# Refining a minibinder for a ZrgA family zinc uptake protein

The target, a ZrgA family protein from Alteromonadaceae: MFRRGLLMAFLCLSCQAVVAQKHVHGDGQLLIAQDQQQWQFQFILPAADLLGFEYVPESAEQKEKLKSIVSKIENVEEMIRLPRYCTLVSMSHSLFNLNPQSLESTHSHANKHAITAHVEQGHLREHLDIKITYIFKCKNTPDSAVATVMEWASSLHVLNAQWITNEQQGAVKLKSSSAVIRFGQ

The starting binder, 68 residues long: MDEELKKAIEEAEKFFEENGEDFPDYKEEIFYFSSSKSYVFFFFHNKNTPILRLKKGGKIQIFIFFLN

In silico complex, binder last:
């Protein structure tokens, strides 16, 4: 009883660990899961690395940049390439949170993503992630995928890909010079 | 929240605590597969990126992968 109380007191004093932020500048995440013929690919990318800004676009240049990026991600082959026996079933993305019309329709909540990045540890900067999800149906099991986003997103230095198929799992750190994910490896 | 999903989260948290690893980042991503009624969880922290697959009525599978 008393030894547990002393240990808990010492543990409380040592529990001031800073929670590491996973959003490293230039680092993205790609999560891949298979269940039978369905494959889900989710990109989690820092808005700064994808757009060059993390807020509602203000200038005409920023608005054109947003439109350009939306156009790219809506073309799945700009983001990920699979064999032809895989077909896109659906996609979604969080870039609508940066759209002025979307922010106006939820203006009381518009501050949640751009301004409400709270300082959990006192001094963290505001960060915004863009989530992009692609769902495919594959008639055969692909051996690989290409993260074609690495061919044009020059501010994205590293894409950390993690995957789980019906048979295996793995991870690979992708760079601009090597964007292939091999699911058997 | 699905009771199997809640149980899977609790078991993942217990696994990290028992292994002396940092508690996972506040970010977890959950994939749902309606045909098999299964979930896949990705957890994030510094060294380990555990992946958990939960099938309805099945055993919870926990996978741990190290990013170098």
């Amino acid at each position: 009883m008393f030894r547990r109380g002393l240990l808990m007191a010492f543990l409380c004093l040592s529990c001031q660990a800073v929670v590491a932020q996973k959003h490293v500048h230039g680092d993205g995440q790609l999560l891949i899961a298979q269940d039978q013929q369905q494959w889900q690919f989710q990109f989690i990318l820092p808005a700064a690395d994808l757009l060059g800004f993390e807020y509602v676009p203000e200038s005409a240049e920023q608005k054109e940049k947003l439109k350009s990026i939306v156009s790219k991600i809506e073309n799945v082959e700009e983001m990920i390439r699979l064999p032809r026996y895989c077909t896109l079933v659906s996609m979604s993305h969080s870039l609508f949170n940066l759209n002025p019309q979307s922010l106006e329709s939820t203006h009381s909540h518009a501050n949640k993503h751009a301004i409400t990045a709270h300082v959990e540890q006192g001094h963290l900067r505001e960060h915004l992630d863009i989530k992009i999800t692609y769902i495919f149906k594959c008639k055969n099991t692909p051996d690989s995928a290409v993260a074609t986003v690495m061919e044009w997103a020059s501010s994205l230095h590293v894409l950390n890909a993690q995957w789980i198929t019906n048979e295996q799992q793995g991870a690979v750190k992708l760079k601009s010079s090597s964007a292939v994910i091999r699911f058997g490896q | 929240m699905d009771e199997e999903l809640k149980k899977a989260i609790e078991e993942a948290e217990k696994f990290f605590e028992e292994n002396g690893e940092d508690f996972p980042d506040y970010k977890e991503e959950i994939f749902y597969f309606s045909s098999s009624k299964s979930y896949v969880f990705f957890f994030f922290h510094n060294k380990n990126t555990p992946i958990l697959r939960l099938k309805k009525g099945g055993k919870i599978q926990i996978f741990i992968f190290f990013l170098n």

The site spans two stretches of target strand, Q29 to I44 and Q162 to G170, the second interrupted by a loop. The binder initially lays F31, F33, V40, F42 and F44 against the first stretch, and T49, I51, F63 and F65 against the second.

Every structure and binding outcome here is computed by a model, not measured. Each variant edits the baseline, the best binder so far, and is compared with it.

## Variant 1

What follows from Y32F in the binder's first strand, with T49N in a loop?

Prediction: The variant comes out far behind, with no reliable pose. In the baseline, T49 hydrogen-bonds to target Q162 and Y32 to target Q40. Y32 bonds through its backbone, so losing its hydroxyl is no obvious explanation.

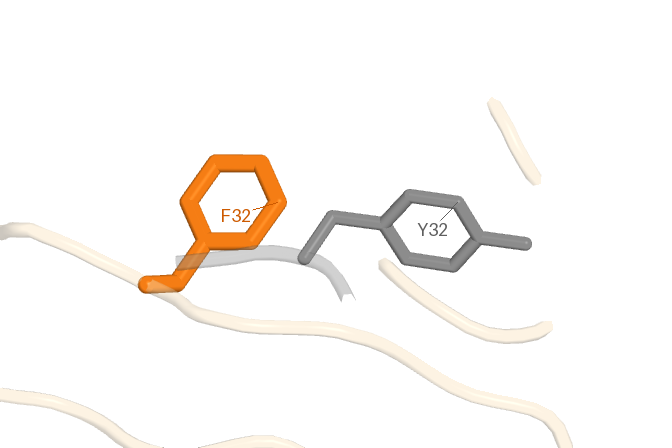
Y32F on the baseline pose, without nearby target residues; close-ups show old side chains gray, new ones orange and target residues blue. Throughout, dashed lines are the polar contacts of just the one model drawn; the text follows the consensus of the predictions, so the two can differ.

## Variant 2

How does the binder take K27I in a loop and F43Y in its second strand?

Prediction: It finishes about level, and the baseline stays. Isoleucine gives up the salt bridge from K27 to target D129, suggesting that this pairing is dispensable. Neither ring at 43 makes lasting contact.

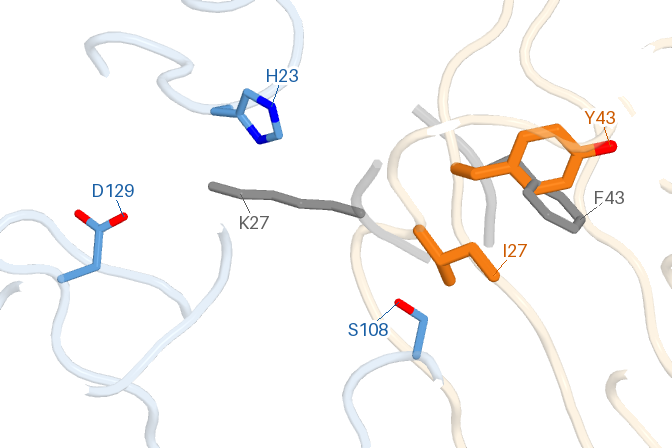
K27I and F43Y with target H23, S108 and D129.

## Variant 3

What about E13K in the helix, with loop edits K27D, F44L and F65R?

Prediction: This variant comes out ahead and becomes the baseline. F65 lay against target G170 and A171; arginine keeps A171 and hydrogen-bonds to target Q162, whose amide suits a long donor. The smaller L44 retains target L31 but leaves Q29. The salt bridge at 27 goes, and position 13 stays off the interface. No single edit can claim the gain.

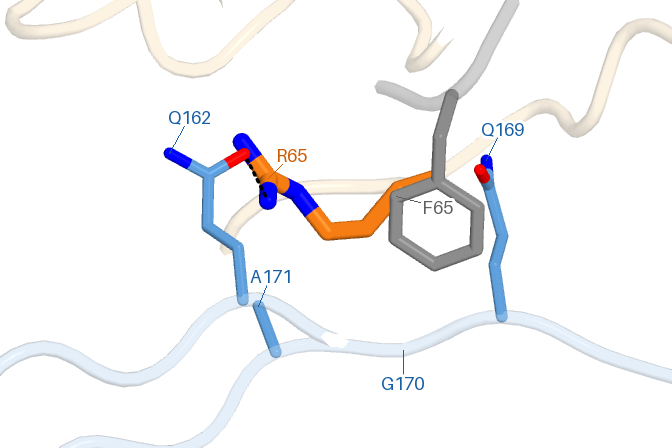
F65R with target Q162, Q169, G170 and A171.

## Variant 4

Do the loop edits N46H and R65D make a difference?

Prediction: The two designs are roughly tied, so the baseline remains. Aspartate only grazes target Q169, and H46 loses a faint touch on target V18. Arginine's bond to target Q162 therefore seems unnecessary.

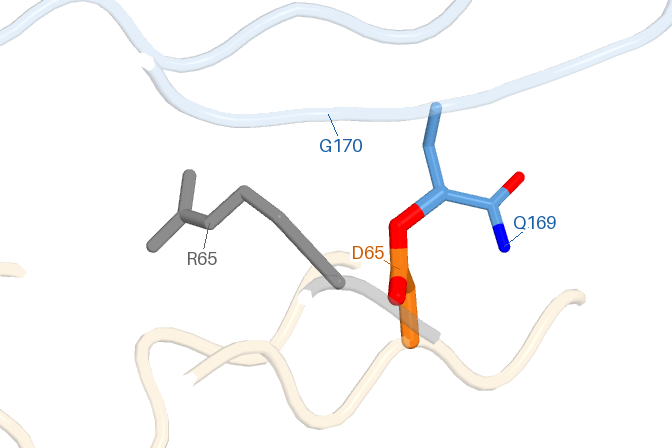
R65D with target Q169 and G170.

## Variant 5

Where do G20V, Y32L, H45R and N48V leave the binder?

Prediction: It falls far behind, and the model cannot place it confidently. Baseline H45 brushes target Q21 and Q29, N48 rests on target C15, and G20 has no steady partner. Replacing a loop glycine may strain the fold, but Y32 also changes again.

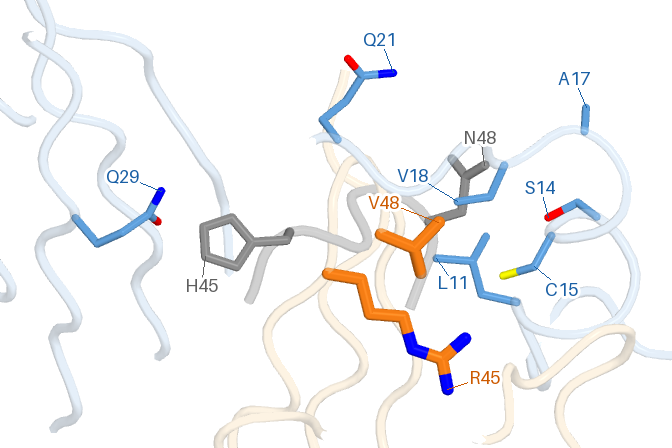
N48V and H45R on the baseline pose, with target residues including C15, Q21 and Q29.

## Variant 6

How do strand edits E28K, Y32I and F42Y fare alongside S36D?

Prediction: Together they come out far behind, with an uncertain pose. Baseline S36 hydrogen-bonds to target D35, which could repel an aspartate. F42 covers target L31 and A33, where a hydroxyl may be unwelcome.

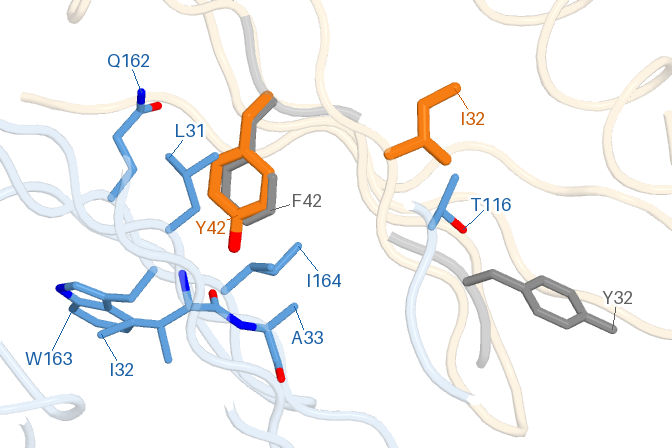
F42Y and Y32I on the baseline pose, with target residues including L31, A33 and Q162.

## Variant 7

What happens with F33W in the first strand and loop edits L44I, T49S and I51V?

Prediction: The variant lands behind. Tryptophan keeps most of F33's partners but loses target Q38. I44 and V51 still meet target L31 and I164, respectively. As the pose shifts, binder E29 loses its packing and its salt bridge to target K131, perhaps outweighing new contacts from binder F31.

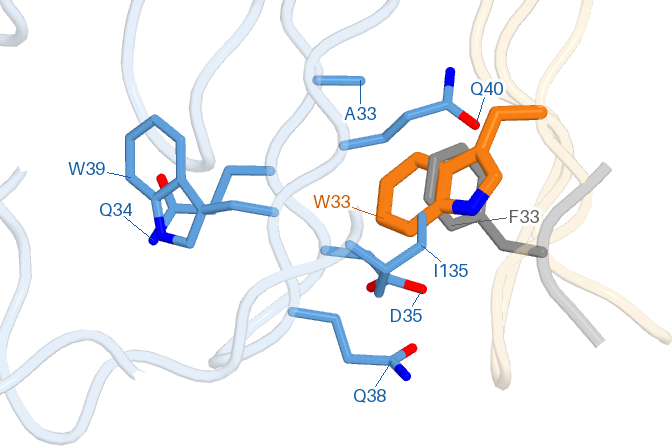
F33W with target residues including A33, D35, Q38 and Q40.

## Variant 8

How does F42H in the second strand do with F15M in the helix?

Prediction: The baseline stays ahead. Histidine keeps target L31 and hydrogen-bonds to Q162, but loses A33, while binder R65 loses its own bond to Q162. A polar ring probably suits this hydrophobic patch less well, though F15M could act through the fold.

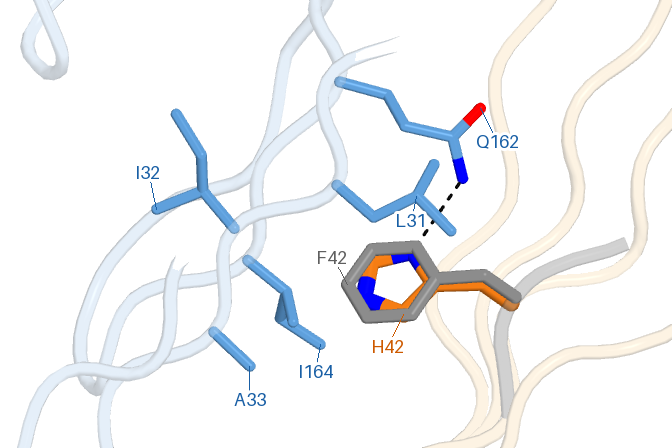
F42H with target L31, I32, A33, Q162 and I164.

## Variant 9

And if F15M accompanies loop edits N48L, I51N and F66L?

Prediction: This combination also trails. N51 stays on target I164 and adds a hydrogen bond to Q169, while L48 leaves target C15. Binder F42 and L44 lose target A33 and L31, respectively. New polar contacts apparently fail to repay the lost packing.

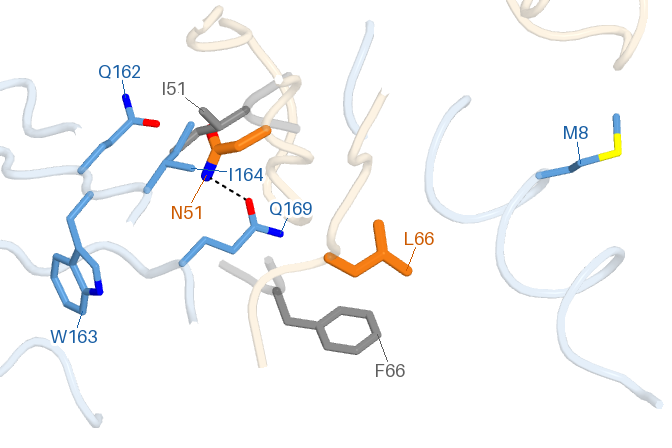
I51N and F66L with target M8, Q162, W163, I164 and Q169.

## Variant 10

What comes of E29H, I30H and F33L in the first strand, plus F63T?

Prediction: The design drops far behind, without a dependable pose. The edits remove the charge that pairs with target K131 and the rings resting on target A33 and I164. Any of these losses could matter.

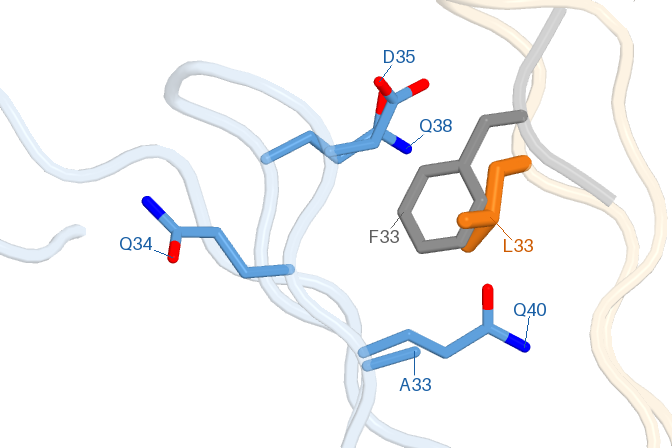
F33L with target A33, Q34, D35, Q38 and Q40.

## Variant 11

Where does the binder stand after F31Q, F33N, L44I and R53A?

Prediction: It stands far behind, its placement unresolved. Polar amides replace two rings that together cover target L31, A33 and Q40, probably burying that surface poorly. Alanine also cannot make R53's hydrogen bonds to the target backbone at Q34 and T165.

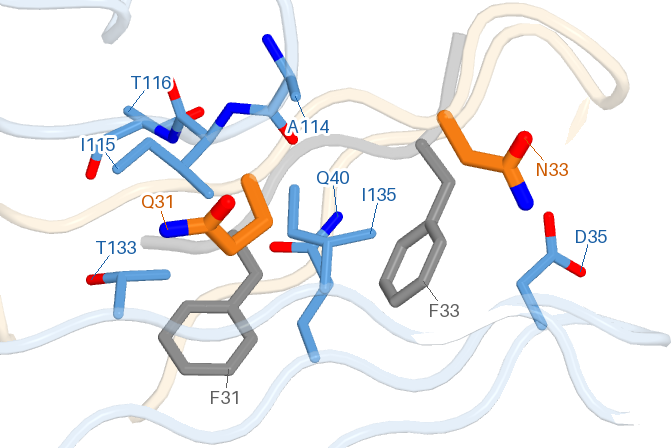
F31Q and F33N on the baseline pose, with target residues including D35 and Q40.

## Variant 12

What do E17K in the helix and L54I in the third strand bring?

Prediction: The pair comes out far ahead and becomes the baseline. Neither position holds a target contact before or after, so the effect is presumably indirect. In the shifted pose, binder F43 gains a backbone hydrogen bond to target Q162, L44 reaches target I44, and I51 packs against target Q162. Binder R65 loses its bond to Q162.

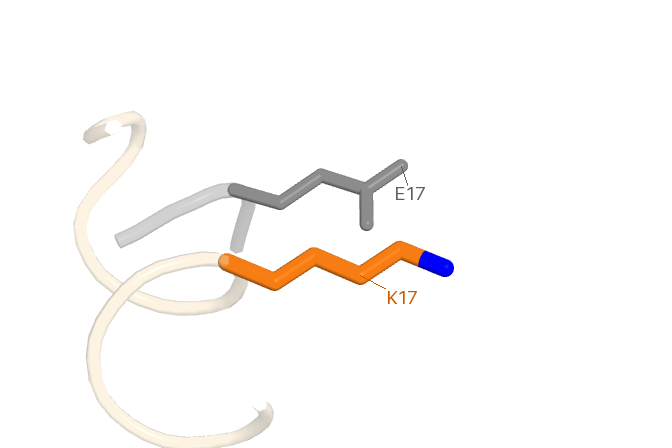
E17K, with no target residue close enough to draw.

## Variant 13

How do D2E in the helix and F43L in the second strand compare?

Prediction: They put the binder far behind. Position 2 stays clear of the target, but all three contacts just gained disappear. Leucine has the same backbone bonding groups, so the ring may help position the strand, consistent with tyrosine being tolerated earlier.

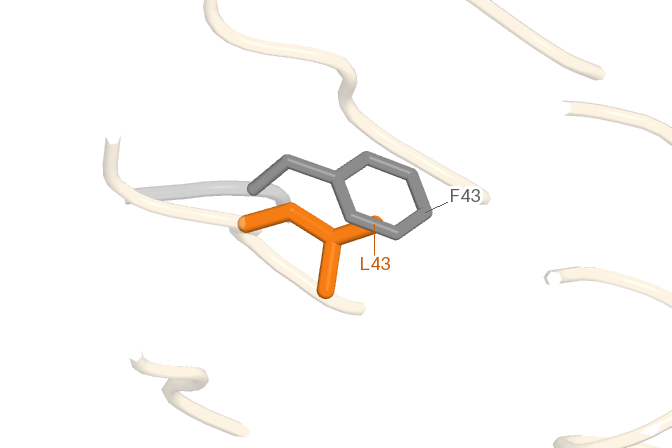
F43L, with no target residue close enough to draw.

## Variant 14

What is the effect of F31Q and F33S with loop edits I51W and F63L?

Prediction: The baseline finishes far ahead, and the variant has no trustworthy pose. Both first-strand rings again turn polar. Tryptophan may also crowd the space where I51 meets target Q162 through I164.

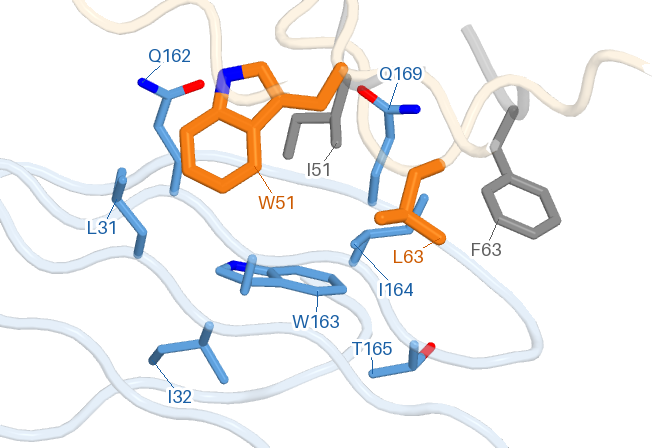
I51W and F63L on the baseline pose, with target residues including W163, I164 and Q169.

## Variant 15

How does the binder respond to Y26L, Y32H, L44D and F63V?

Prediction: It comes out far behind, with no clear placement. Aspartate would bring charge to where L44 meets hydrophobic target L31 and I44. Valine probably cannot match F63's reach from target I164 to Q168.

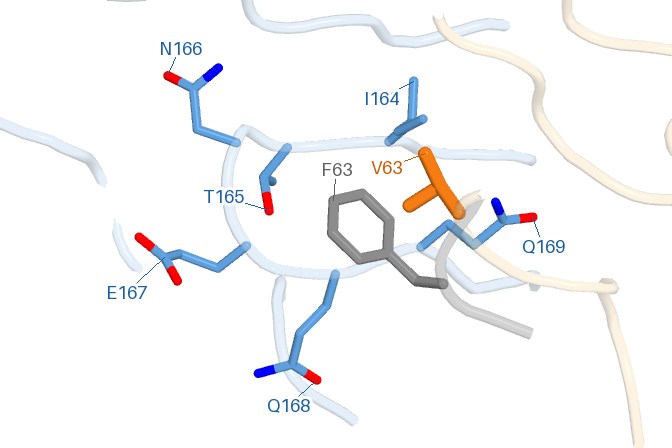
F63V on the baseline pose, with target I164 through Q169.

## Variant 16

What if the strands carry F33W and F42L?

Prediction: This pairing falls far behind, and its pose is uncertain. Both original rings touch target A33, and F42 also covers L31, I32 and Q162. Enlarging one while shrinking the other may spoil their shared fit.

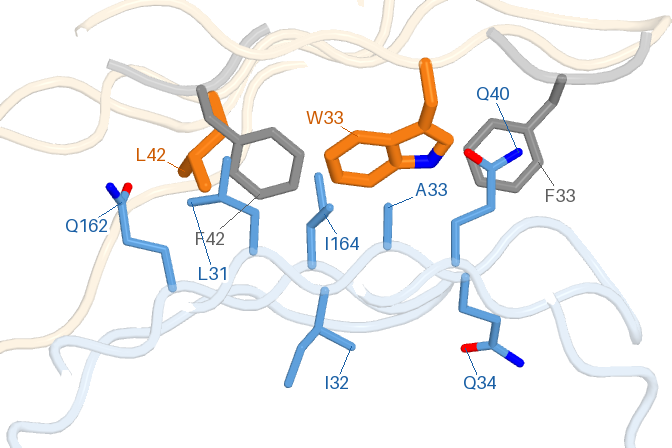
F33W and F42L on the baseline pose, with target residues including L31, A33 and Q162.

## Variant 17

What results from E3K in the helix and N46P in a loop?

Prediction: The variant ends up far behind. Neither position has a steady target partner, yet binder F43 loses its bond to target Q162 and L44 leaves target I44. Proline may bend the loop and displace these neighbors.

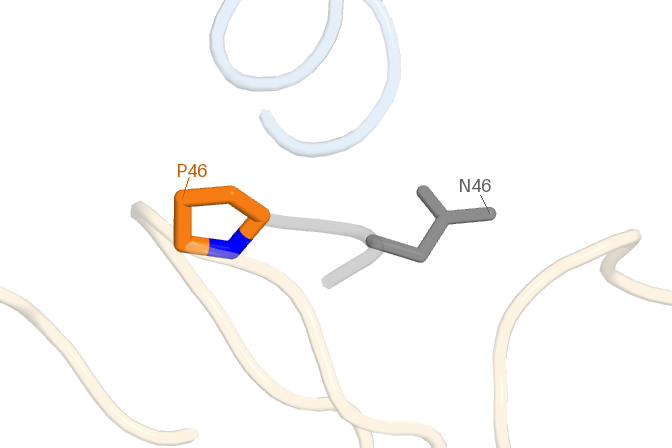
N46P, with no target residue close enough to draw.

## What this target wants

The best design is variant 12, carrying E13K, E17K, K27D, F44L, L54I and F65R. It comes out far ahead of the start, with a confidently predicted interface.

Its sequence: MDEELKKAIEEAKKFFKENGEDFPDYDEEIFYFSSSKSYVFFFLHNKNTPILRIKKGGKIQIFIRFLN

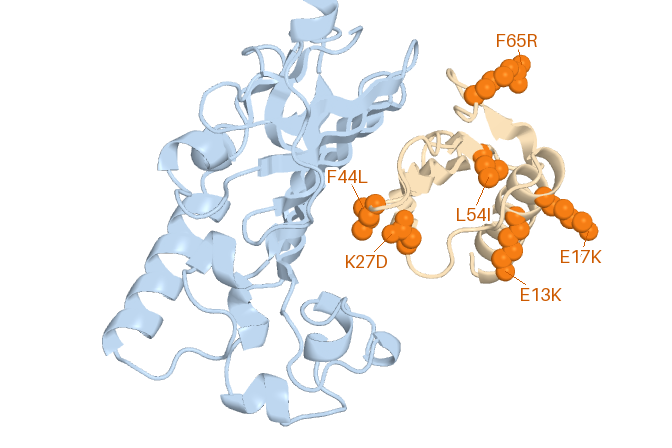
The final complex, with the target pale blue, the binder pale orange and side chains changed from the start as orange spheres.

The predictions favor phenylalanines at binder positions 31, 33 and 42 over the surface around target L31 and A33, with hydrophobic V40 and L44 alongside. They favor I51 and F63 against target I164 and its neighbors. Around this packing, binder E29 pairs with target K131, S36 bonds to target D35, and R53 donates hydrogen bonds to the target backbone.

Binder Y32 and F43 bond through their backbones to target Q40 and Q162, and both rings appear worth keeping. Positions 27 and 65 seem more forgiving. Because edits always come in groups, these preferences remain inferences, but the predictions discourage polar or resized replacements for the three central phenylalanines, charge at 44 and proline at 46.